Interviewer: How does a binder grip a helical surface where leucines and phenylalanines lie among acidic and polar side chains? That is the problem posed by the Myb-like domain-containing protein from Aphanomyces astaci.

The target sequence is: MATPTKRRNFTEEEDIMLLQQVTLEMPFQARRGQVMERWAEVASGLNTADEFRRTDIDAKKACNHFILLLDAHRKDNN

Our starting minibinder, of 86 residues, is: SETENTITFRIYPKSSKEAAELVKEIALELVKEAKNPKEMINILLGANAAAILYSPVAGDGPGELTLVVDKKTMKITSTVKPLKPQ

Designer: Every structure and binding effect here is computed by a predictive model, and none is measured. The binder's second helix runs from Pro37, beside target Glu12, past target Leu19, to Ile52, against target Phe28 and Phe66. Its first helix and third strand add flanking contacts. Each round mutates the baseline, the best binder so far.

Interviewer: Should I worry that Ala20 to Met, Pro37 to Glu and Lys75 to Gln might hurt binding?

Designer: Yes, binding is predicted to worsen, so the baseline stays. Glu37 brings a negative charge beside target Glu12, and Gln75 gives up the salt bridge to target Asp76. Either could be costly. Met20 meets the same target residues as alanine, Met26 and Gln29.

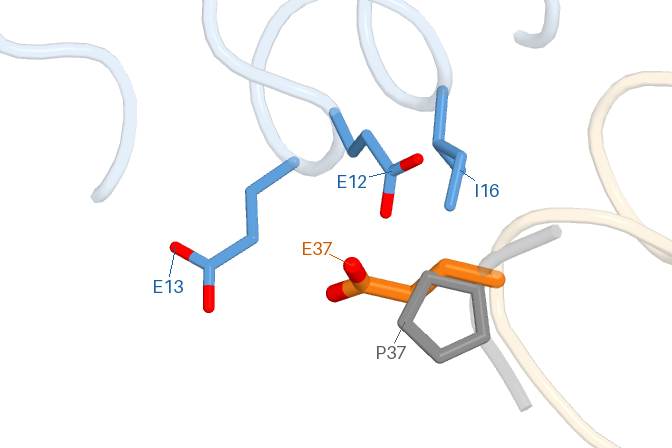
Binder Pro37 to Glu, with the old side chain gray, the new one orange, and target Glu12, Glu13 and Ile16 blue. The close-ups each come from a single predicted structure, whose polar contacts are dashed; the text goes by what most predictions agree on, which may be fewer bonds.

Interviewer: Do Lys17 to His, Leu45 to Val and Asn48 to Leu enhance affinity?

Designer: Yes, predicted affinity is enhanced, and this becomes the baseline. Leu48 gives up asparagine's hydrogen bond to target Thr23 but nestles against Val22, Thr23 and Met26 as well as Phe28 and Phe66. That largely nonpolar pocket plausibly prefers leucine. Positions 17 and 45 keep their partners, while the backbone of binder Ile76 gains hydrogen bonds to target His73 and Asn77.

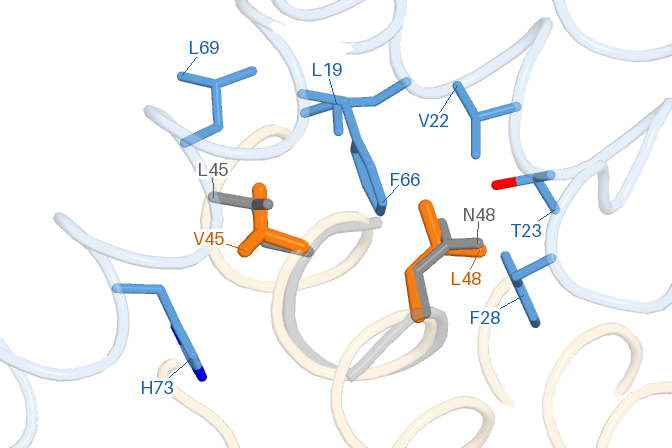
Binder Asn48 to Leu and Leu45 to Val, with target Leu19, Val22, Thr23, Phe28 and Phe66.

Interviewer: Should I expect a boost from Pro37 to Trp, Lys38 to His, Ile41 to Lys and Ile76 to Lys?

Designer: No, expect a steep decline. Lys41 forms salt bridges with target Glu12 and Asp15 but abandons Ile16 and Leu19, and exposed charge pairs may repay that loss poorly. Trp37 adds contacts, His38 stays marginal, and Lys76 loses the backbone bond to target His73.

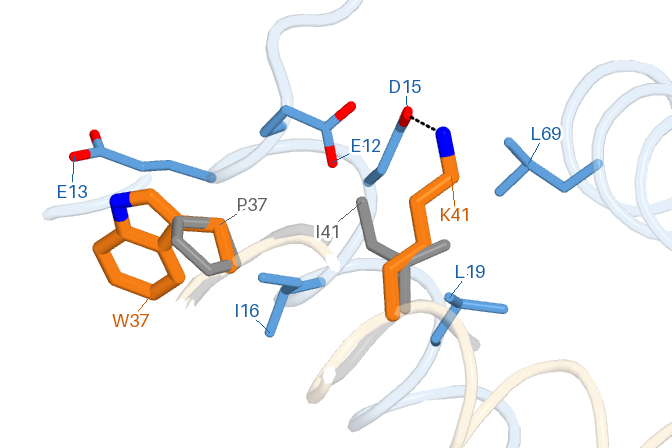
Binder Ile41 to Lys and Pro37 to Trp, with target Glu12, Asp15, Ile16 and Leu19.

Interviewer: Is the effect of Ser16 to Lys, Pro37 to Ser, Lys38 to Arg and Ile52 to Thr positive, negative or null?

Designer: Null, as modelled, so none is kept. Arg38 gains a salt bridge to target Glu12, Lys16 makes a backbone hydrogen bond to target Gln29, and Thr52 still meets both target phenylalanines. Binder Ile41 slips off target Leu19, perhaps offsetting the gains.

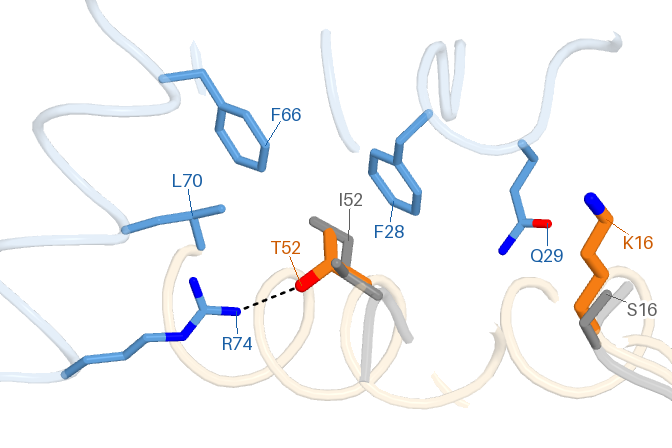
Binder Ile52 to Thr and Ser16 to Lys, with target Phe28, Gln29 and Phe66.

Interviewer: Could Ile41 to Phe, Ala49 to Gly, Ile52 to Pro and Lys75 to Leu wreck binding?

Designer: Yes, it is predicted to worsen greatly. Pro52 loses hold of target Phe28 and Phe66, Phe41 shifts from target Glu12 and Ile16 toward Leu69, and Leu75 leaves target Asp76. Glycine and proline may also destabilize the second helix.

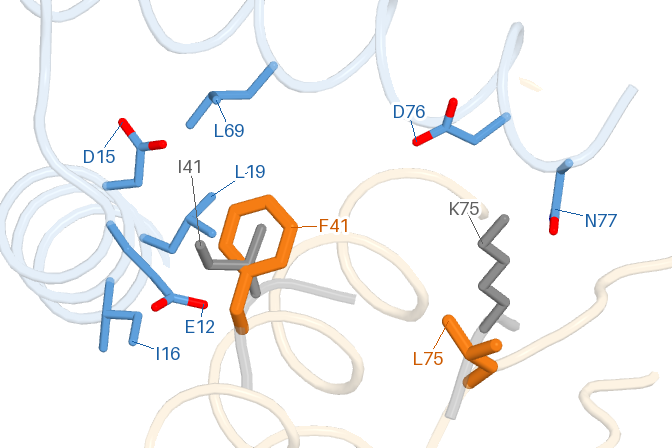
Binder Ile41 to Phe and Lys75 to Leu, with target Ile16, Leu19, Leu69 and Asp76.

Interviewer: Does the variant with Ile41 to Leu, Leu44 to Tyr, Ala51 to Leu and Ile76 to Phe show enhanced affinity?

Designer: No, computed affinity is diminished. Tyr44 adds target Gln20 and Leu51 adds target Met26, but binder Ala20 loses Met26 and binder Val45 loses target Leu19. Leu41 and Phe76 let go of target Glu12 and His73, respectively. The added bulk may displace existing contacts.

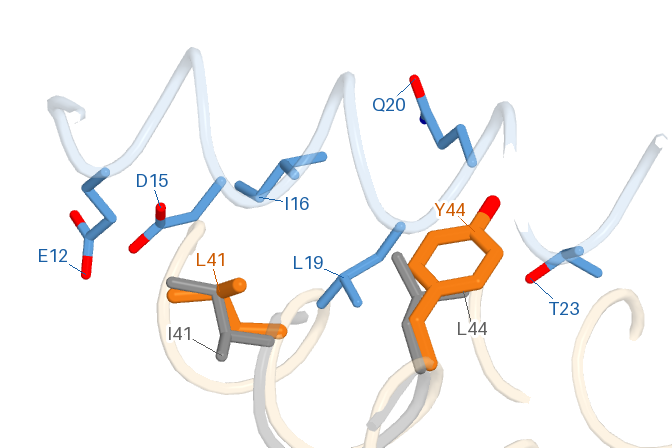
Binder Ile41 to Leu and Leu44 to Tyr, with target Ile16, Leu19 and Gln20.

Interviewer: Are Ile41 to Trp, Leu48 to Thr and Lys75 to Asn likely to boost binding?

Designer: No, expect a decline. The smaller Thr48 retains only target Thr23 and Phe66, probably underfilling the pocket. Trp41 moves off target Ile16 toward Leu69 and Ala72. Asn75 hydrogen-bonds to target Asn77, but binder Ile76 loses its backbone bonds.

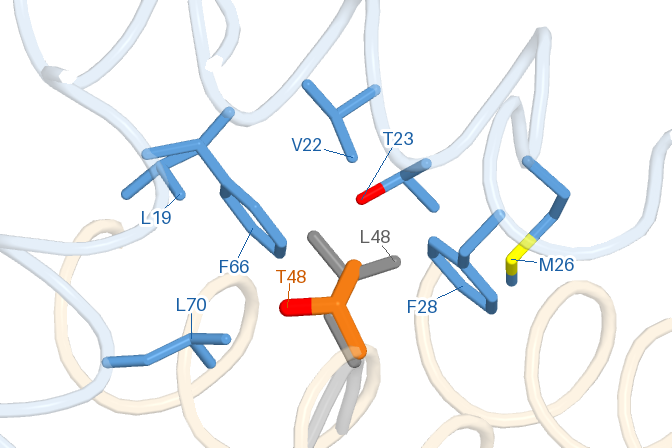
Binder Leu48 to Thr, with target Val22, Thr23, Met26, Phe28 and Phe66.

Interviewer: Ile41 to His, Val45 to Leu, Ala49 to Tyr and Ile52 to Val: positive, negative or null?

Designer: Null in the prediction, and the baseline stands. Tyr49 spreads across target Leu70, His73, Arg74 and Asn77, while His41, Leu45 and Val52 preserve their nonpolar partners. Binder Pro37 and Lys75 lose contacts at the edges, so gains and losses may cancel.

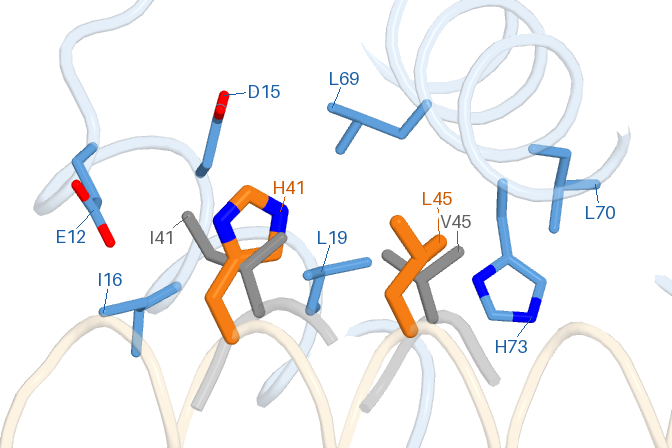
Binder Ile41 to His and Val45 to Leu, with target Ile16, Leu19, Leu69 and His73.

Interviewer: Should I be worried about Ile7 to Glu, Leu28 to Phe, Met40 to Lys and Val45 to Leu?

Designer: No, binding is predicted to improve, and all four enter the baseline. The binder's new Phe28 reaches target Thr23, where leucine had no steady contact. Nearby, binder Lys24 rests against target Leu24 and regains a hydrogen bond to its backbone. Lys40 still meets target Ile16, Leu45 keeps valine's partners, and Glu7 lies off the interface. A better seated first helix may explain the gain, though no mutation is tested alone.

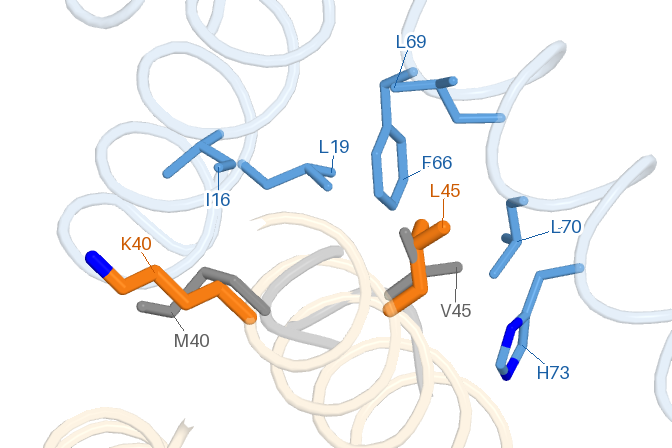
Binder Val45 to Leu and Met40 to Lys, with target Ile16, Leu19, Leu69 and Leu70.

Interviewer: Is affinity enhanced by binder Phe28 to Leu, Lys40 to Pro, Leu44 to Pro and Leu48 to Arg?

Designer: No, it is predicted to fall sharply. The model cannot place this binder reliably, so there are no contacts to interpret. Prolines probably disrupt the second helix, and arginine would bring charge into a largely nonpolar pocket.

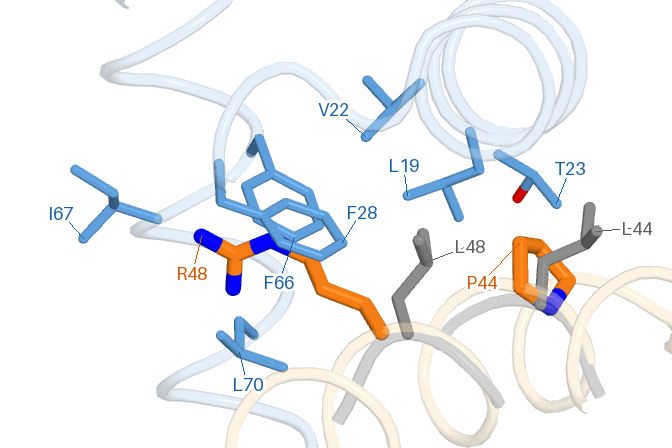
Binder Leu48 to Arg and Leu44 to Pro, overlaid on the baseline's pose, with target Leu19, Val22 and Phe66.

Interviewer: Should Ala20 to Phe, Lys24 to Asn, Leu48 to His and Ala49 to Ile strengthen binding?

Designer: No, expect it to weaken. His48 hydrogen-bonds to target Thr23 and the Leu19 backbone but loses target Met26 and Phe28, while the shorter Asn24 no longer reaches target Leu24. Phe20 finds no new partner, and Ile49's contact with target Leu70 apparently cannot compensate.

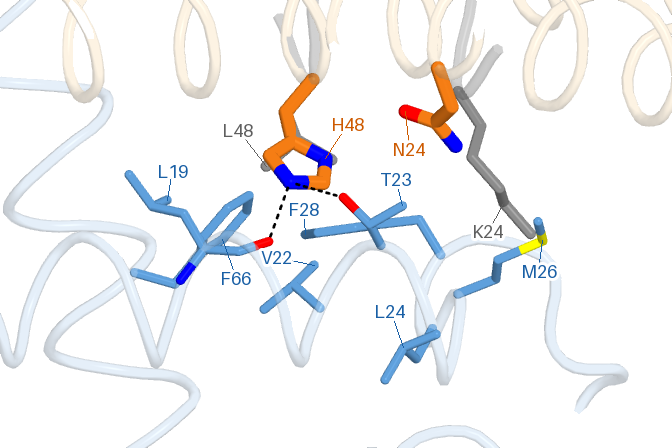
Binder Leu48 to His and Lys24 to Asn, with target Leu19, Thr23, Leu24 and Phe28.

Interviewer: Which way do Ala20 to Ser, Lys24 to Glu and Leu44 to Lys move affinity, if at all?

Designer: The predicted effect is negative. Ser20 trades its fit against target Met26 and Gln29 for a hydrogen bond to Gln29, Glu24 loses target Leu24 and Met26, and Lys44 puts charge near target Ile16 and Leu19. Binder Phe28 also leaves target Thr23, suggesting a loosened first helix.

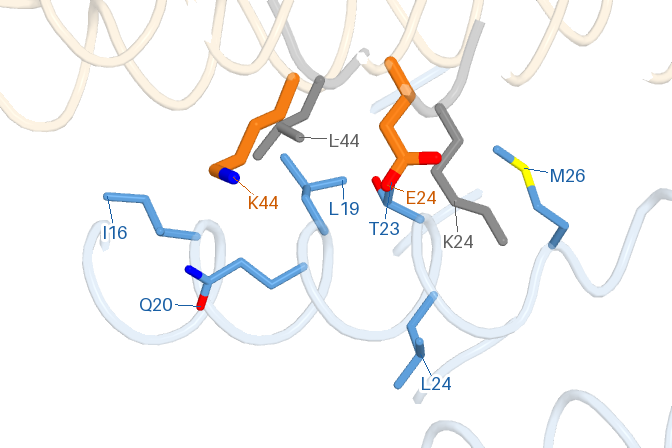
Binder Leu44 to Lys and Lys24 to Glu, with target Ile16, Leu19, Thr23 and Leu24.

Interviewer: Might binder Phe28 to Leu, Ile43 to Ala, Leu48 to Ile and Leu67 to Val damage binding?

Designer: Yes, modelled binding worsens. Ile48 is as nonpolar as leucine but branches earlier and misses target Thr23 and Met26, so shape seems to matter. Leu28 loses target Thr23 too. Positions 43 and 67 lie off the interface, and contacts cannot explain any effect they have.

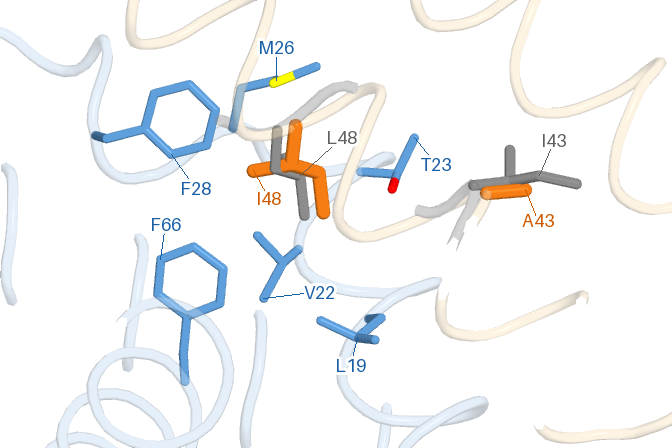
Binder Leu48 to Ile and Ile43 to Ala, with target Val22, Thr23, Met26 and Phe66.

Interviewer: Does the variant with binder Phe28 to Lys, Pro37 to Glu and Leu48 to Glu surpass the baseline?

Designer: No, predicted affinity is greatly diminished. Glu48 hydrogen-bonds to target Thr23 but loses target Met26 and Phe28, and burying its charge is probably expensive. Glu37 sits near the like charges of target Glu12 and Glu13, and Lys28 makes no lasting contact.

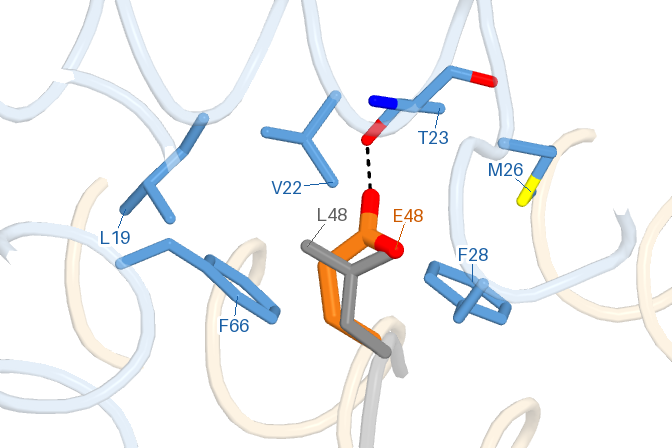
Binder Leu48 to Glu, with target Val22, Thr23, Met26, Phe28 and Phe66.

Interviewer: Can I expect a boost from Asn5 to Asp, Phe28 to Leu and Leu48 to Asn in the binder?

Designer: No, expect a decline. Asp5 is in a loop off the interface, and the other two restore starting residues. Asn48 recovers its hydrogen bond to target Thr23 but loses Val22 and Met26, while Leu28 falls short of Thr23. This supports the value of binder Leu48 and Phe28 without separating them.

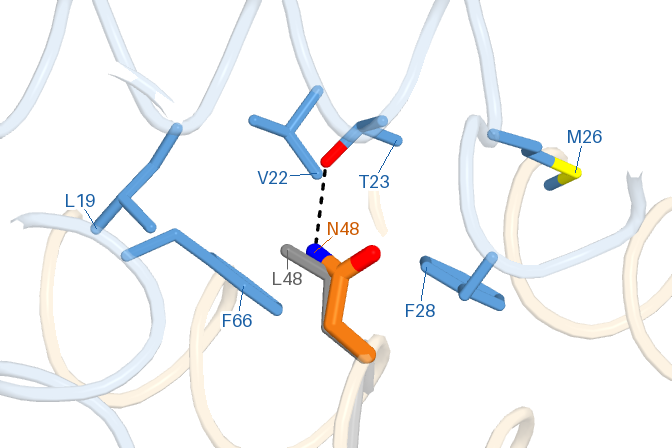
Binder Leu48 to Asn, with target Val22, Thr23, Met26, Phe28 and Phe66.

Interviewer: Are Ser16 to Lys, Leu45 to Lys and Ile76 to Leu positive, negative or null together?

Designer: Strongly negative, by prediction. Lys45 loses target Leu70 and carries charge between target Leu19 and Leu69, the likeliest cause. Lys16 only grazes target Gln29. Leu76 gains a backbone bond to target Asn77, but binder Lys75 loses its salt bridge.

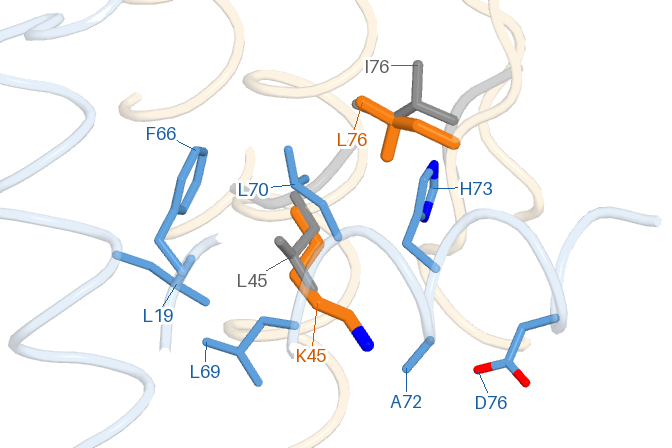
Binder Leu45 to Lys and Ile76 to Leu, with target Leu19, Leu69, Leu70 and Asp76.

Interviewer: Should Leu45 to Asn, Leu48 to Val and Lys75 to Tyr worry me?

Designer: Yes, binding is predicted to be far worse. Asn45 hydrogen-bonds to the backbone of target Leu69 but loses Leu70, and the shorter Val48 misses target Met26. Tyr75 swaps the salt bridge for contacts with target His73, Asp76 and Asn77, which seemingly cannot rescue a thinner nonpolar core.

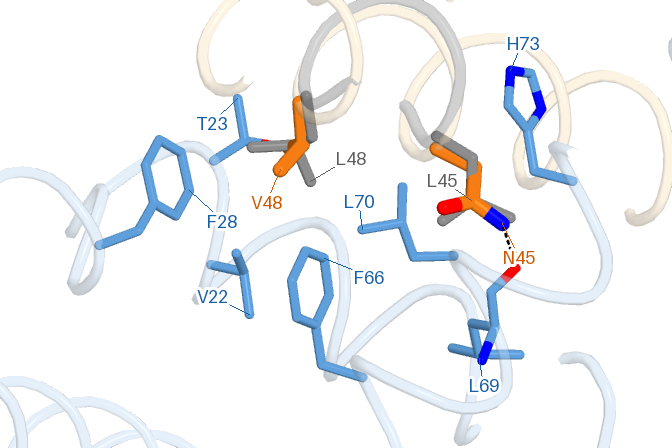
Binder Leu48 to Val and Leu45 to Asn, with target Val22, Phe66, Leu69 and Leu70.

Interviewer: Which design comes out best overall?

Designer: The baseline from round nine, predicted to bind far better than the start, with a confidently modelled interface. It carries Ile7 to Glu, Lys17 to His, Leu28 to Phe, Met40 to Lys and Asn48 to Leu, with position 45 back at leucine.

Its sequence is: SETENTETFRIYPKSSHEAAELVKEIAFELVKEAKNPKEKINILLGALAAAILYSPVAGDGPGELTLVVDKKTMKITSTVKPLKPQ

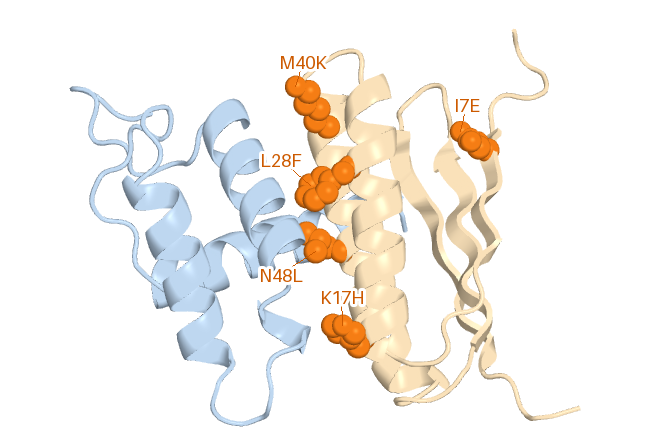
The final complex, with the target pale blue, the binder pale orange, and side chains that differ from the start as orange spheres.

Interviewer: So what does this target want from a binder?

Designer: The predictions favor an unbroken second helix with a nonpolar face. Leucine at 48 fits the pocket of target Val22, Thr23, Met26, Phe28 and Phe66, and every variant replacing it fares worse. Position 45 suits leucine or valine against target Leu19, Leu69 and Leu70, with binder Ile41, Leu44 and Ile52 extending that face. On the flanks, they favor binder Phe28 on target Thr23, Lys24 reaching the backbone of target Leu24, and Lys75 paired with target Asp76.

They disfavor charged or polar residues at 45 and 48, glutamate at 37 beside target Glu12, and new prolines within the helix. Because the mutations come in groups, these preferences are inferences, but added hydrogen bonds and salt bridges repeatedly fail to improve predicted binding when nonpolar contact is lost.